# Design review of an antibody Fv against the archaeal UPF0147 protein GACE_1992

Target sequence: MNEVLETLDRIIHDDSVPRNVRKTAGEIKEDLLAGGDISLKAASAISILEDLSADPNLPMHVRTMIWNLVSNLERLTVQ

Starting Fv, numbered sequentially along each chain: VH: QITLKESGPTLVKPTQTLTLTCTFSGFSLNIAKVVVSWIRQPPGKALEWLALITRNGNTFNNPSLKSRLTVTKDTSKNQVVLTMTNMDPVDTATYYCARIDGIPAFDYWGQGTLVTVSS VL: DIQMTQSPSSLSTSVGDRVTITCRASQGISYYLAWYQQKPGKAPKLLIYEASSLQSGVASRFSGSGSGTDFTFTISSLQPEDVATYFCQQGWGSPLTFGQGTKLEIK

A model of the two together, with the target as the first chain:
């Protein structure tokens, strides 16, 4: 969990990251902090992020941030 | 210890299609969770990024090579395959496969394989 | 495409000397800059990522600095085993691009 939240914060506060990506990261962070079924929320976040990372116009460093975040979220989907 | 190894022909004729295979070996590496890139280096020249294949199989190619490149992943064999069509003598280079892991840089590289394109 | 220009193209210096190599990007790349060492007949080895972060297992005499367009790679005290070509690589945009390299020799 801490690693996921740290990665989300890096994305949210990096002005080199496109605004739509920063907004999505913020929404995921709020959803995860609201409690409930974390495994289900992580699975939903992975789906959103994989779609986002497929955008051909995304800067490469942003793609690698998203890939790293997905990897960390996958640990939360394992019970 | 993780190792990457490129394999394929070392000599091709102009216009032929090159097929190179990157095989991952070592400790329990799940290639389905790895981003793999192909990079080449013509003799005495700078490295040129060719393409990558993402964890879920999406591909991103260097636009300078247009549609000449196809990258595929065979997770059952721990392999990534590069196909490059219409080879030309200017494509003579050492070809590497390399890993991206969370940063836009290459932390593990194969040993490289020299591919010579000549008649 | 983002062009990476290294300076100098070659450098000859003595064991124990401080070595400085610069890399300039044709546009701002923030801190998304890596440095590699390549010895003849070998693959590149990652030394520095994100401009200044030392890769695991890399000697502390290697360091990097800079952001935006201007970056510096430093070897604080040159060792005989550091004879190699050094490359920068930008990770900001696609395609990923590399500098032409700096050949480092001891004399």
């Amino acid at each position: 969990m801490n690693e996921v939240l740290e990665t989300l914060d890096r994305i949210i506060h990096d002005d080199s990251v496109p605004r739509n990506v920063r907004k999505t990261a913020g929404e995921i962070k709020e959803d995860l902090l609201a409690g409930g079924d974390i495994s289900l929320k992580a699975a939903s976040a992975i789906s959103i992020l994989e779609d986002l990372s497929a955008d051909p116009n995304l800067p490469m460093h942003v793609r690698t941030m998203i890939w790293n975040l997905v990897s960390n979220l996958e640990r939360l989907t394992v019970q | 210890q993780i190792t990457l190894k490129e394999s394929g022909p070392t000599l091709v004729k102009p216009t032929q299609t090159l097929t190179l295979t990157c095989t991952f070996s070592g400790f329990s590496l799940n290639i389905a969770k790895v981003v793999v890139s192909w990079i080449r280096q013509p003799p005495g020249k700078a490295l040129e990024w060719l393409a990558l294949i993402t964890r879920n199989g999406n591909t991103f190619n260097n636009p300078s090579l247009k549609s000449r490149l196809t990258v595929t992943k065979d997770t059952s064999k721990n392999q990534v395959v590069l196909t490059m069509t219409n080879m030309d003598p200017v494509d003579t280079a050492t070809y590497y496969c390399a890993r991206i892991d969370g940063i836009p840089a290459f932390d593990y590289w194969g040993q490289g394989t020299l591919v010579t394109v000549s008649s | 495409d983002i062009q990476m220009t290294q300076s100098p193209s070659s450098l000859s210096t003595s064991v124990g000397d401080r070595v400085t190599i610069t890399c300039r990007a044709s546009q701002g790349i923030s801190y998304y800059l890596a440095w590699y060492q390549q010895k003849p007949g070998k693959a590149p080895k990652l030394l520095i990522y994100e401009a200044s972060s030392l890769q695991s297992g890399v000697a502390s005499r290697f360091s990097g600095s800079g952001s935006g367009t201007d970056f510096t790679f430093t070897i604080s005290s040159l060792q005989p085993e550091d004879v190699a070509t050094y490359f920068c690589q930008q990770g900001w945009g696609s395609p990923l691009t590399f500098g032409q390299g700096t050949k480092l020799e001891i004399k």

Nothing here was measured; every structure and outcome is a computed prediction.

## VH F60->Y and VH G102->R

The mutant combining VH F60->Y and VH G102->R looked like a large step backward in predicted binding. In the parent sequence, VH F60 rested against target R63, and VH G102 grazed target T64 and N68. The mutant could not be placed reliably on the target, so there were no new contacts to compare. Neither swap could be blamed separately, and both were dropped.

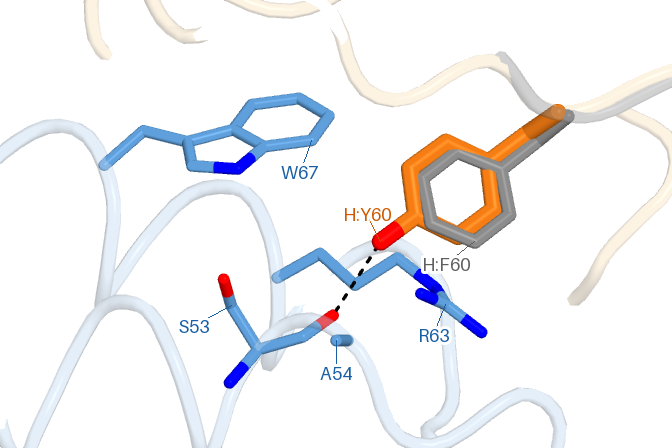
VH F60->Y near target S53, A54, R63 and W67, with the old side chain gray, the new one orange and target residues blue. These views use one predicted model apiece and draw its polar contacts as dashes; the text follows the consensus of the predictions, so the two can differ.

## VH V35->I

VH V35->I appeared to have little effect on predicted binding. Both side chains at this CDR-H1 position lay against target W67, suggesting that the extra carbon was tolerated. Contacts appeared elsewhere, including a hydrogen bond from VH N56 to target E50, without a clear benefit. Valine stayed.

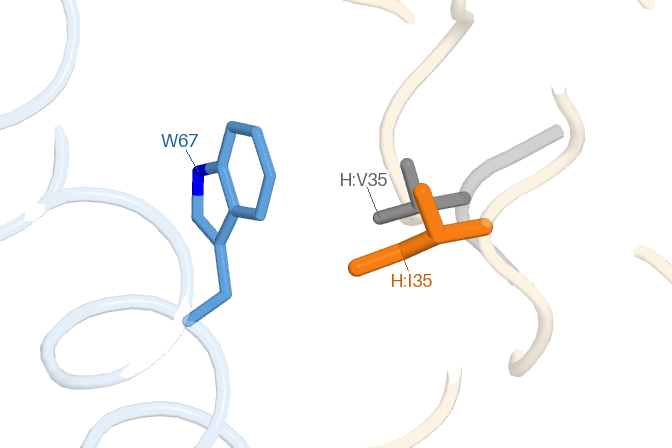
VH V35->I beside target W67.

## VH R55->L and VL W92->Y

Carrying VH R55->L and VL W92->Y, the binder formed a stronger predicted interaction than the parent sequence did, and both swaps were kept. In CDR-H2, VH position 55 traded a salt bridge with target E74 for packing against target S71. In CDR-L3, VL Y92 retained the tryptophan's contact with target H61 and its backbone hydrogen bond with target M60. It lost the hydrogen bonding to target H61 and leaned on target P59 instead of S16.

The smaller aromatic ring may have suited this patch better, but the paired change could not show which swap was responsible.

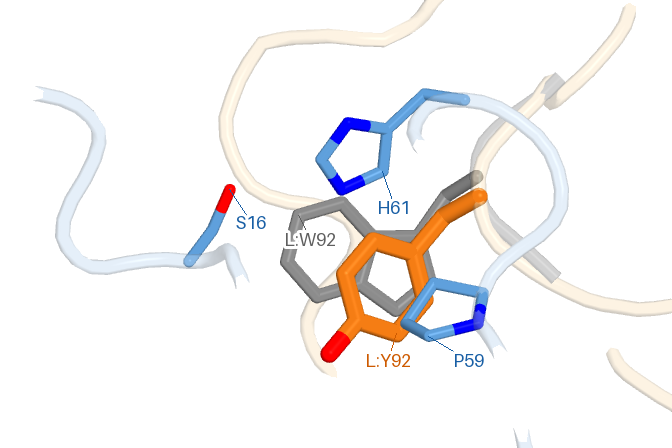
VL W92->Y among target S16, P59 and H61.

## VL Y92->H

The modeled complex suggested that VL Y92->H left binding about where the parent sequence had it. Histidine preserved the packing against target P59 and H61 and the backbone bond with target M60, while adding a hydrogen bond to target H61. Either ring apparently served, and tyrosine was retained.

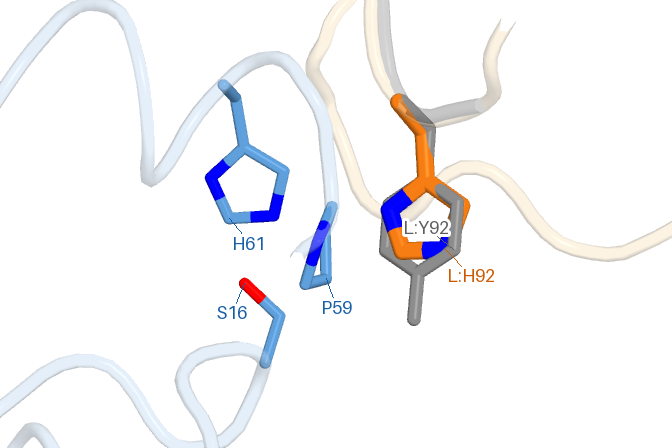
VL Y92->H among target S16, P59 and H61.

## VL G91->D and VL G93->N

With VL G91->D and VL G93->N, recognition of the target was predicted to deteriorate. VL D91 kept the backbone hydrogen bond with target H61, while VL N93 only brushed target P59 and M60, the latter already within the glycine's reach. Elsewhere, gains included a salt bridge from VH K33 to target E50, but VH N56, F60 and I100 lost contacts with target E50, W67 and T64, respectively.

Replacing these flexible CDR-L3 glycines may have shifted how the whole Fv sat. Neither swap was kept.

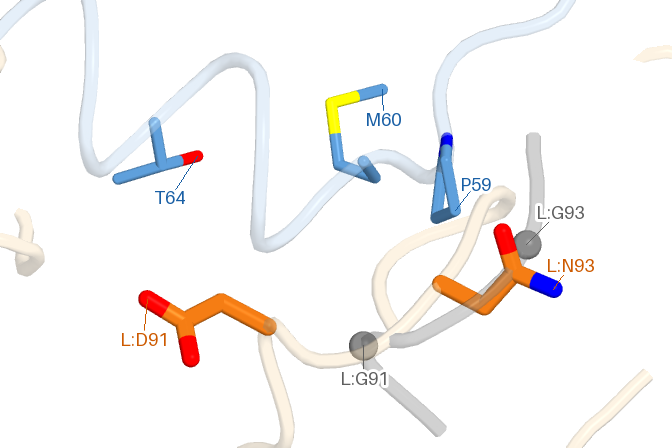
VL G91->D and VL G93->N near target P59, M60 and T64.

## VH G102->L

VH G102->L amounted to a severe downgrade in predicted binding and was discarded. The CDR-H3 glycine had skimmed target T64, M65 and N68, whereas the mutant gave no dependable complex. The loop probably passed too close to the target helix to accommodate leucine, or needed a backbone shape that glycine adopts most easily.

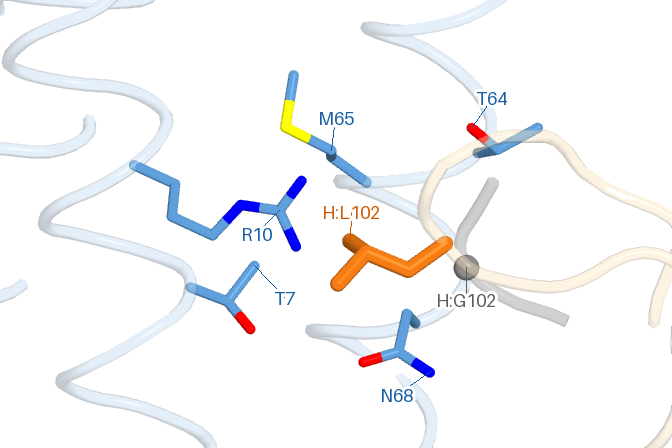
VH G102->L with target T7, R10, T64, M65 and N68.

## VH V35->A

The VH V35->A mutant looked like an improvement in predicted binding and became the parent sequence. Alanine still touched target W67. Nearby, VH A32 gained packing against target V70 and S71, and VH K33 against target N68, although VH N56, F60 and I100 lost contacts.

Valine and isoleucine both branch next to the backbone, and they had performed alike. Removing that branch plausibly let CDR-H1 settle closer to the helix.

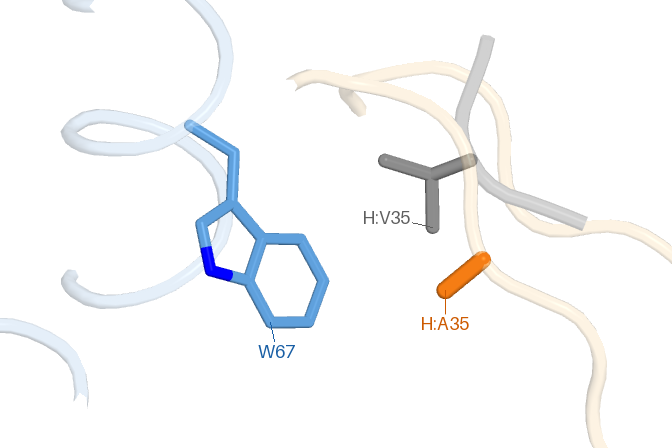
VH V35->A beside target W67.

## VH A35->G and VH T54->Y

Together, VH A35->G and VH T54->Y appeared to impair modeled binding. Glycine lost the alanine's hold on target W67, while tyrosine in CDR-H2 touched that ring as threonine had. VH L52 also came away from target W67, and VH G102 lost its backbone hydrogen bond to target N68, despite new contacts from VH A32 and VL Y31.

A gap left by glycine, crowding by tyrosine, or both could have spoiled the fit around the tryptophan. The pair was dropped.

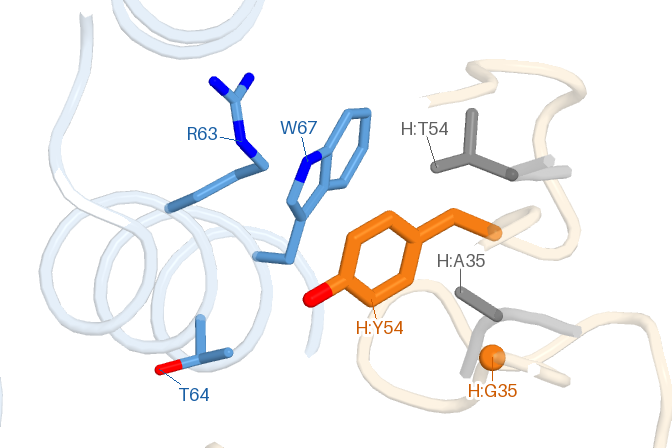
VH A35->G and VH T54->Y near target R63, T64 and W67.

## VH K33->R

Carrying VH K33->R, the binder roughly matched the parent sequence in predicted affinity. Arginine lay along target N68 and S71 just as lysine had, and added a hydrogen bond to target N68. Either long, positively charged side chain seemed adequate at this CDR-H1 position, and lysine remained.

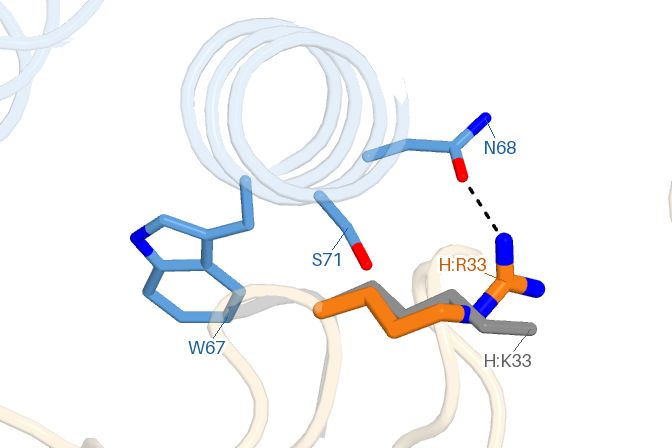
VH K33->R with target W67, N68 and S71.

## VH L52->K and VL G91->H

Modeling suggested that VH L52->K with VL G91->H greatly loosened binding. In the parent sequence, VH L52 in CDR-H2 spanned target M60 and W67, and VL G91 bonded backbone to backbone with target H61. No trustworthy arrangement emerged for the mutant. Burying a charge in that hydrophobic patch was one likely cost and crowding CDR-L3 another, but the two were not separated. Neither swap went forward.

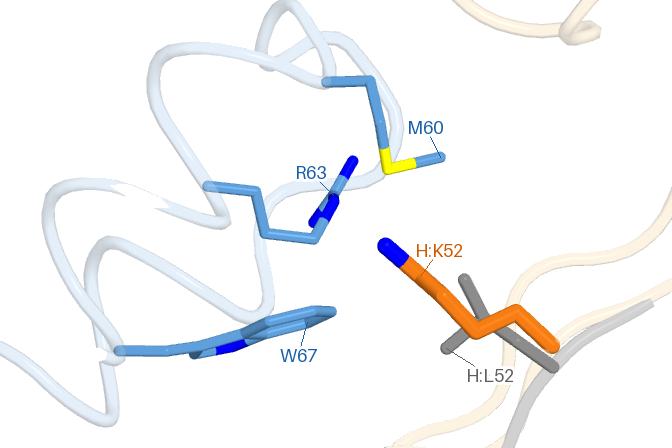
VH L52->K, laid onto the parent sequence's pose, with target M60, R63 and W67.

## VH N56->D and VH G102->E

Once VH N56->D and VH G102->E were made, predicted recognition deteriorated sharply. VH N56 in CDR-H2 had made only glancing contact with target E50, and the backbone of VH G102 had hydrogen-bonded to target N68. The mutant's placement was too uncertain to assign contacts. Aspartate might have repelled target E50, although losing the glycine could have been enough by itself. Both swaps were discarded.

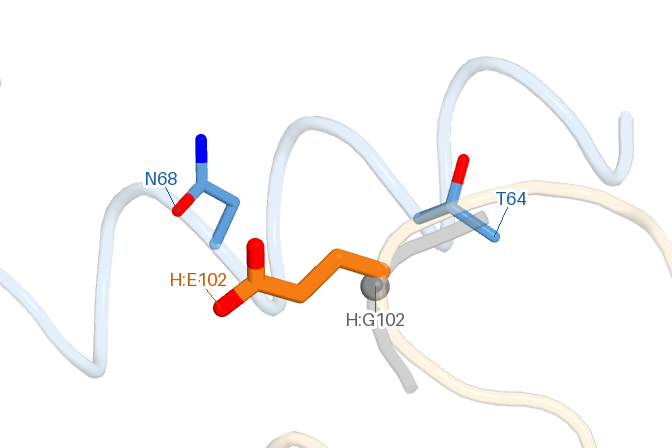
VH G102->E near target T64 and N68.

## VH G102->T

VH G102->T was a major downgrade to computed binding. Threonine pressed against target N68 in place of the glycine's backbone hydrogen bond, and VL Y92 lost a backbone bond with target H61 that this parent sequence had. Even a modest side chain seemed to unseat the loop, consistent with every other mutant that replaced this residue. Glycine stayed.

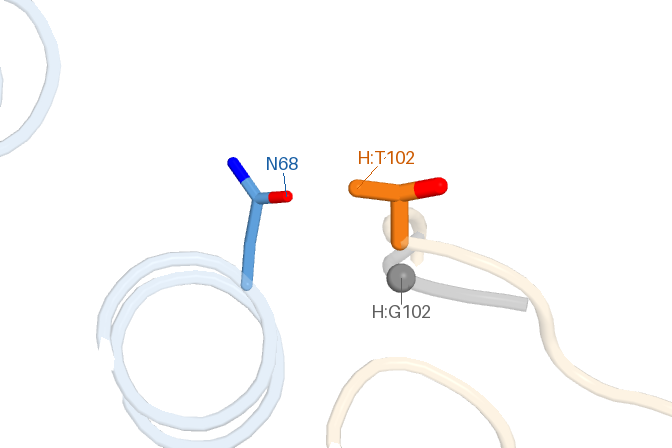
VH G102->T beside target N68.

## VH F60->Q

The VH F60->Q mutant looked like a wash in the predictions. Glutamine maintained the contact with target R63 but gave up the one with target A54. An aromatic ring therefore seemed dispensable at this CDR-H2 position, though the parent sequence kept its phenylalanine.

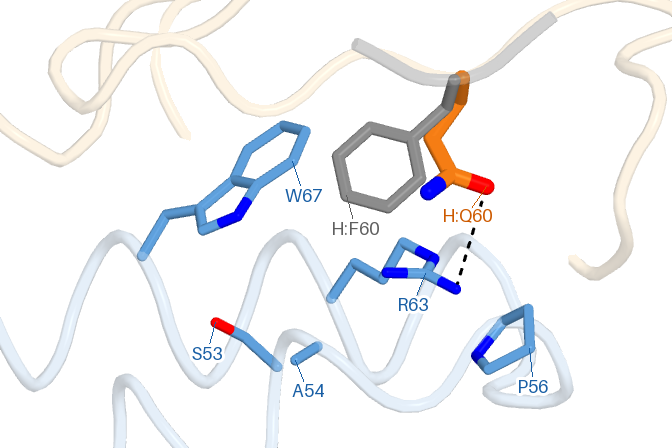
VH F60->Q with target S53, A54, P56, R63 and W67.

## VH L55->R

VH L55->R appeared to improve predicted binding and was carried forward. Leucine by now made no consistent contact, whereas the restored arginine formed salt bridges with target E50 and E74. A long, positive side chain probably suited these acidic residues better than a hydrophobic one. This hinted that VL W92->Y had driven the earlier paired gain, although VH V35->A had since changed the setting.

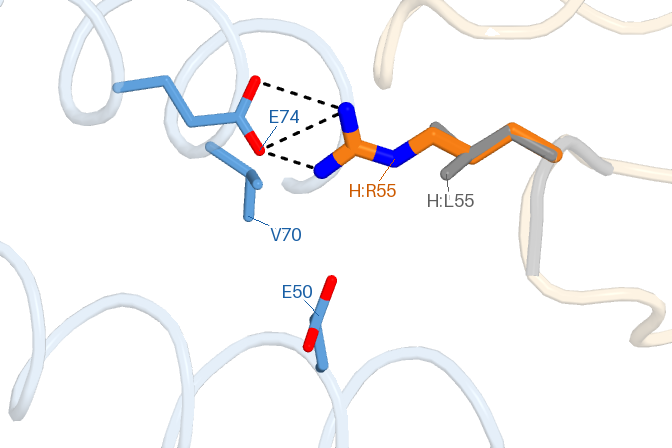
VH L55->R with target E50, V70 and E74.

## VH I31->T

With VH I31->T, the binder's predicted interaction was about as strong as that of the parent sequence. Both residues only grazed target S71, so this CDR-H1 side chain probably contributed little. The swap was not adopted.

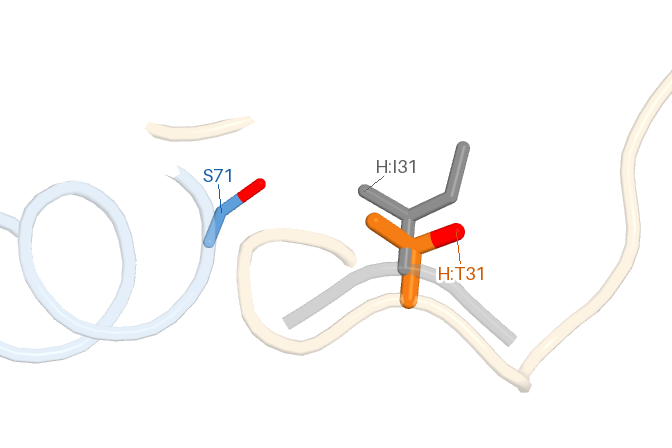
VH I31->T near target S71.

## The design with VH V35->A and VL W92->Y

The best design overall: VH: QITLKESGPTLVKPTQTLTLTCTFSGFSLNIAKVAVSWIRQPPGKALEWLALITRNGNTFNNPSLKSRLTVTKDTSKNQVVLTMTNMDPVDTATYYCARIDGIPAFDYWGQGTLVTVSS VL: DIQMTQSPSSLSTSVGDRVTITCRASQGISYYLAWYQQKPGKAPKLLIYEASSLQSGVASRFSGSGSGTDFTFTISSLQPEDVATYFCQQGYGSPLTFGQGTKLEIK

It differed from the start only by VH V35->A and VL W92->Y, yet its predicted binding was far better, and its interface was modeled with confidence.

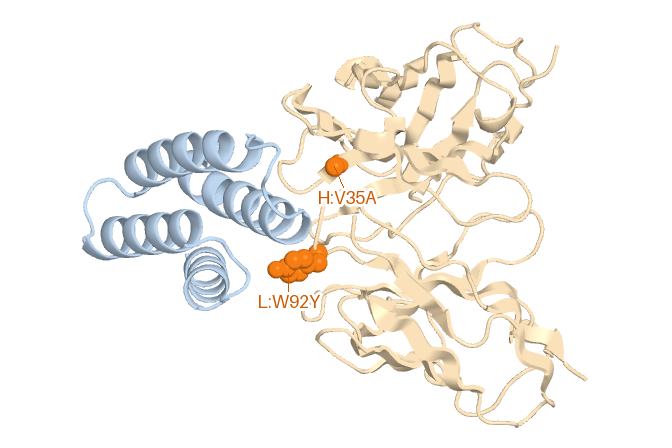
The whole final complex, with the target pale blue, the binder pale orange and the side chains from VH V35->A and VL W92->Y as orange spheres.

## What the target wanted from a binder

The predictions favored a largely hydrophobic center, with VH A35, L52 and T54 around target W67, and VH W49, VH L52 and VL L96 around target M60. Alanine did best at VH position 35, with VH A32 and K33 lying along the target helix. Beside that center, the backbones of VL G91 and Y92 held the target's M60 and H61 segment, and tyrosine or histidine served about equally at VL position 92. Arginine was favored at VH position 55, within reach of target E50 and E74. VH positions 31, 33 and 60 tolerated threonine, arginine and glutamine, respectively, without gain.

Above all, the predictions favored keeping VH G102, since every mutant that replaced it fared far worse. On the weaker evidence of paired swaps, they also argued against a charge at VH position 52, glycine at VH position 35 combined with bulk at VH position 54, and side chains in place of VL G91 and G93.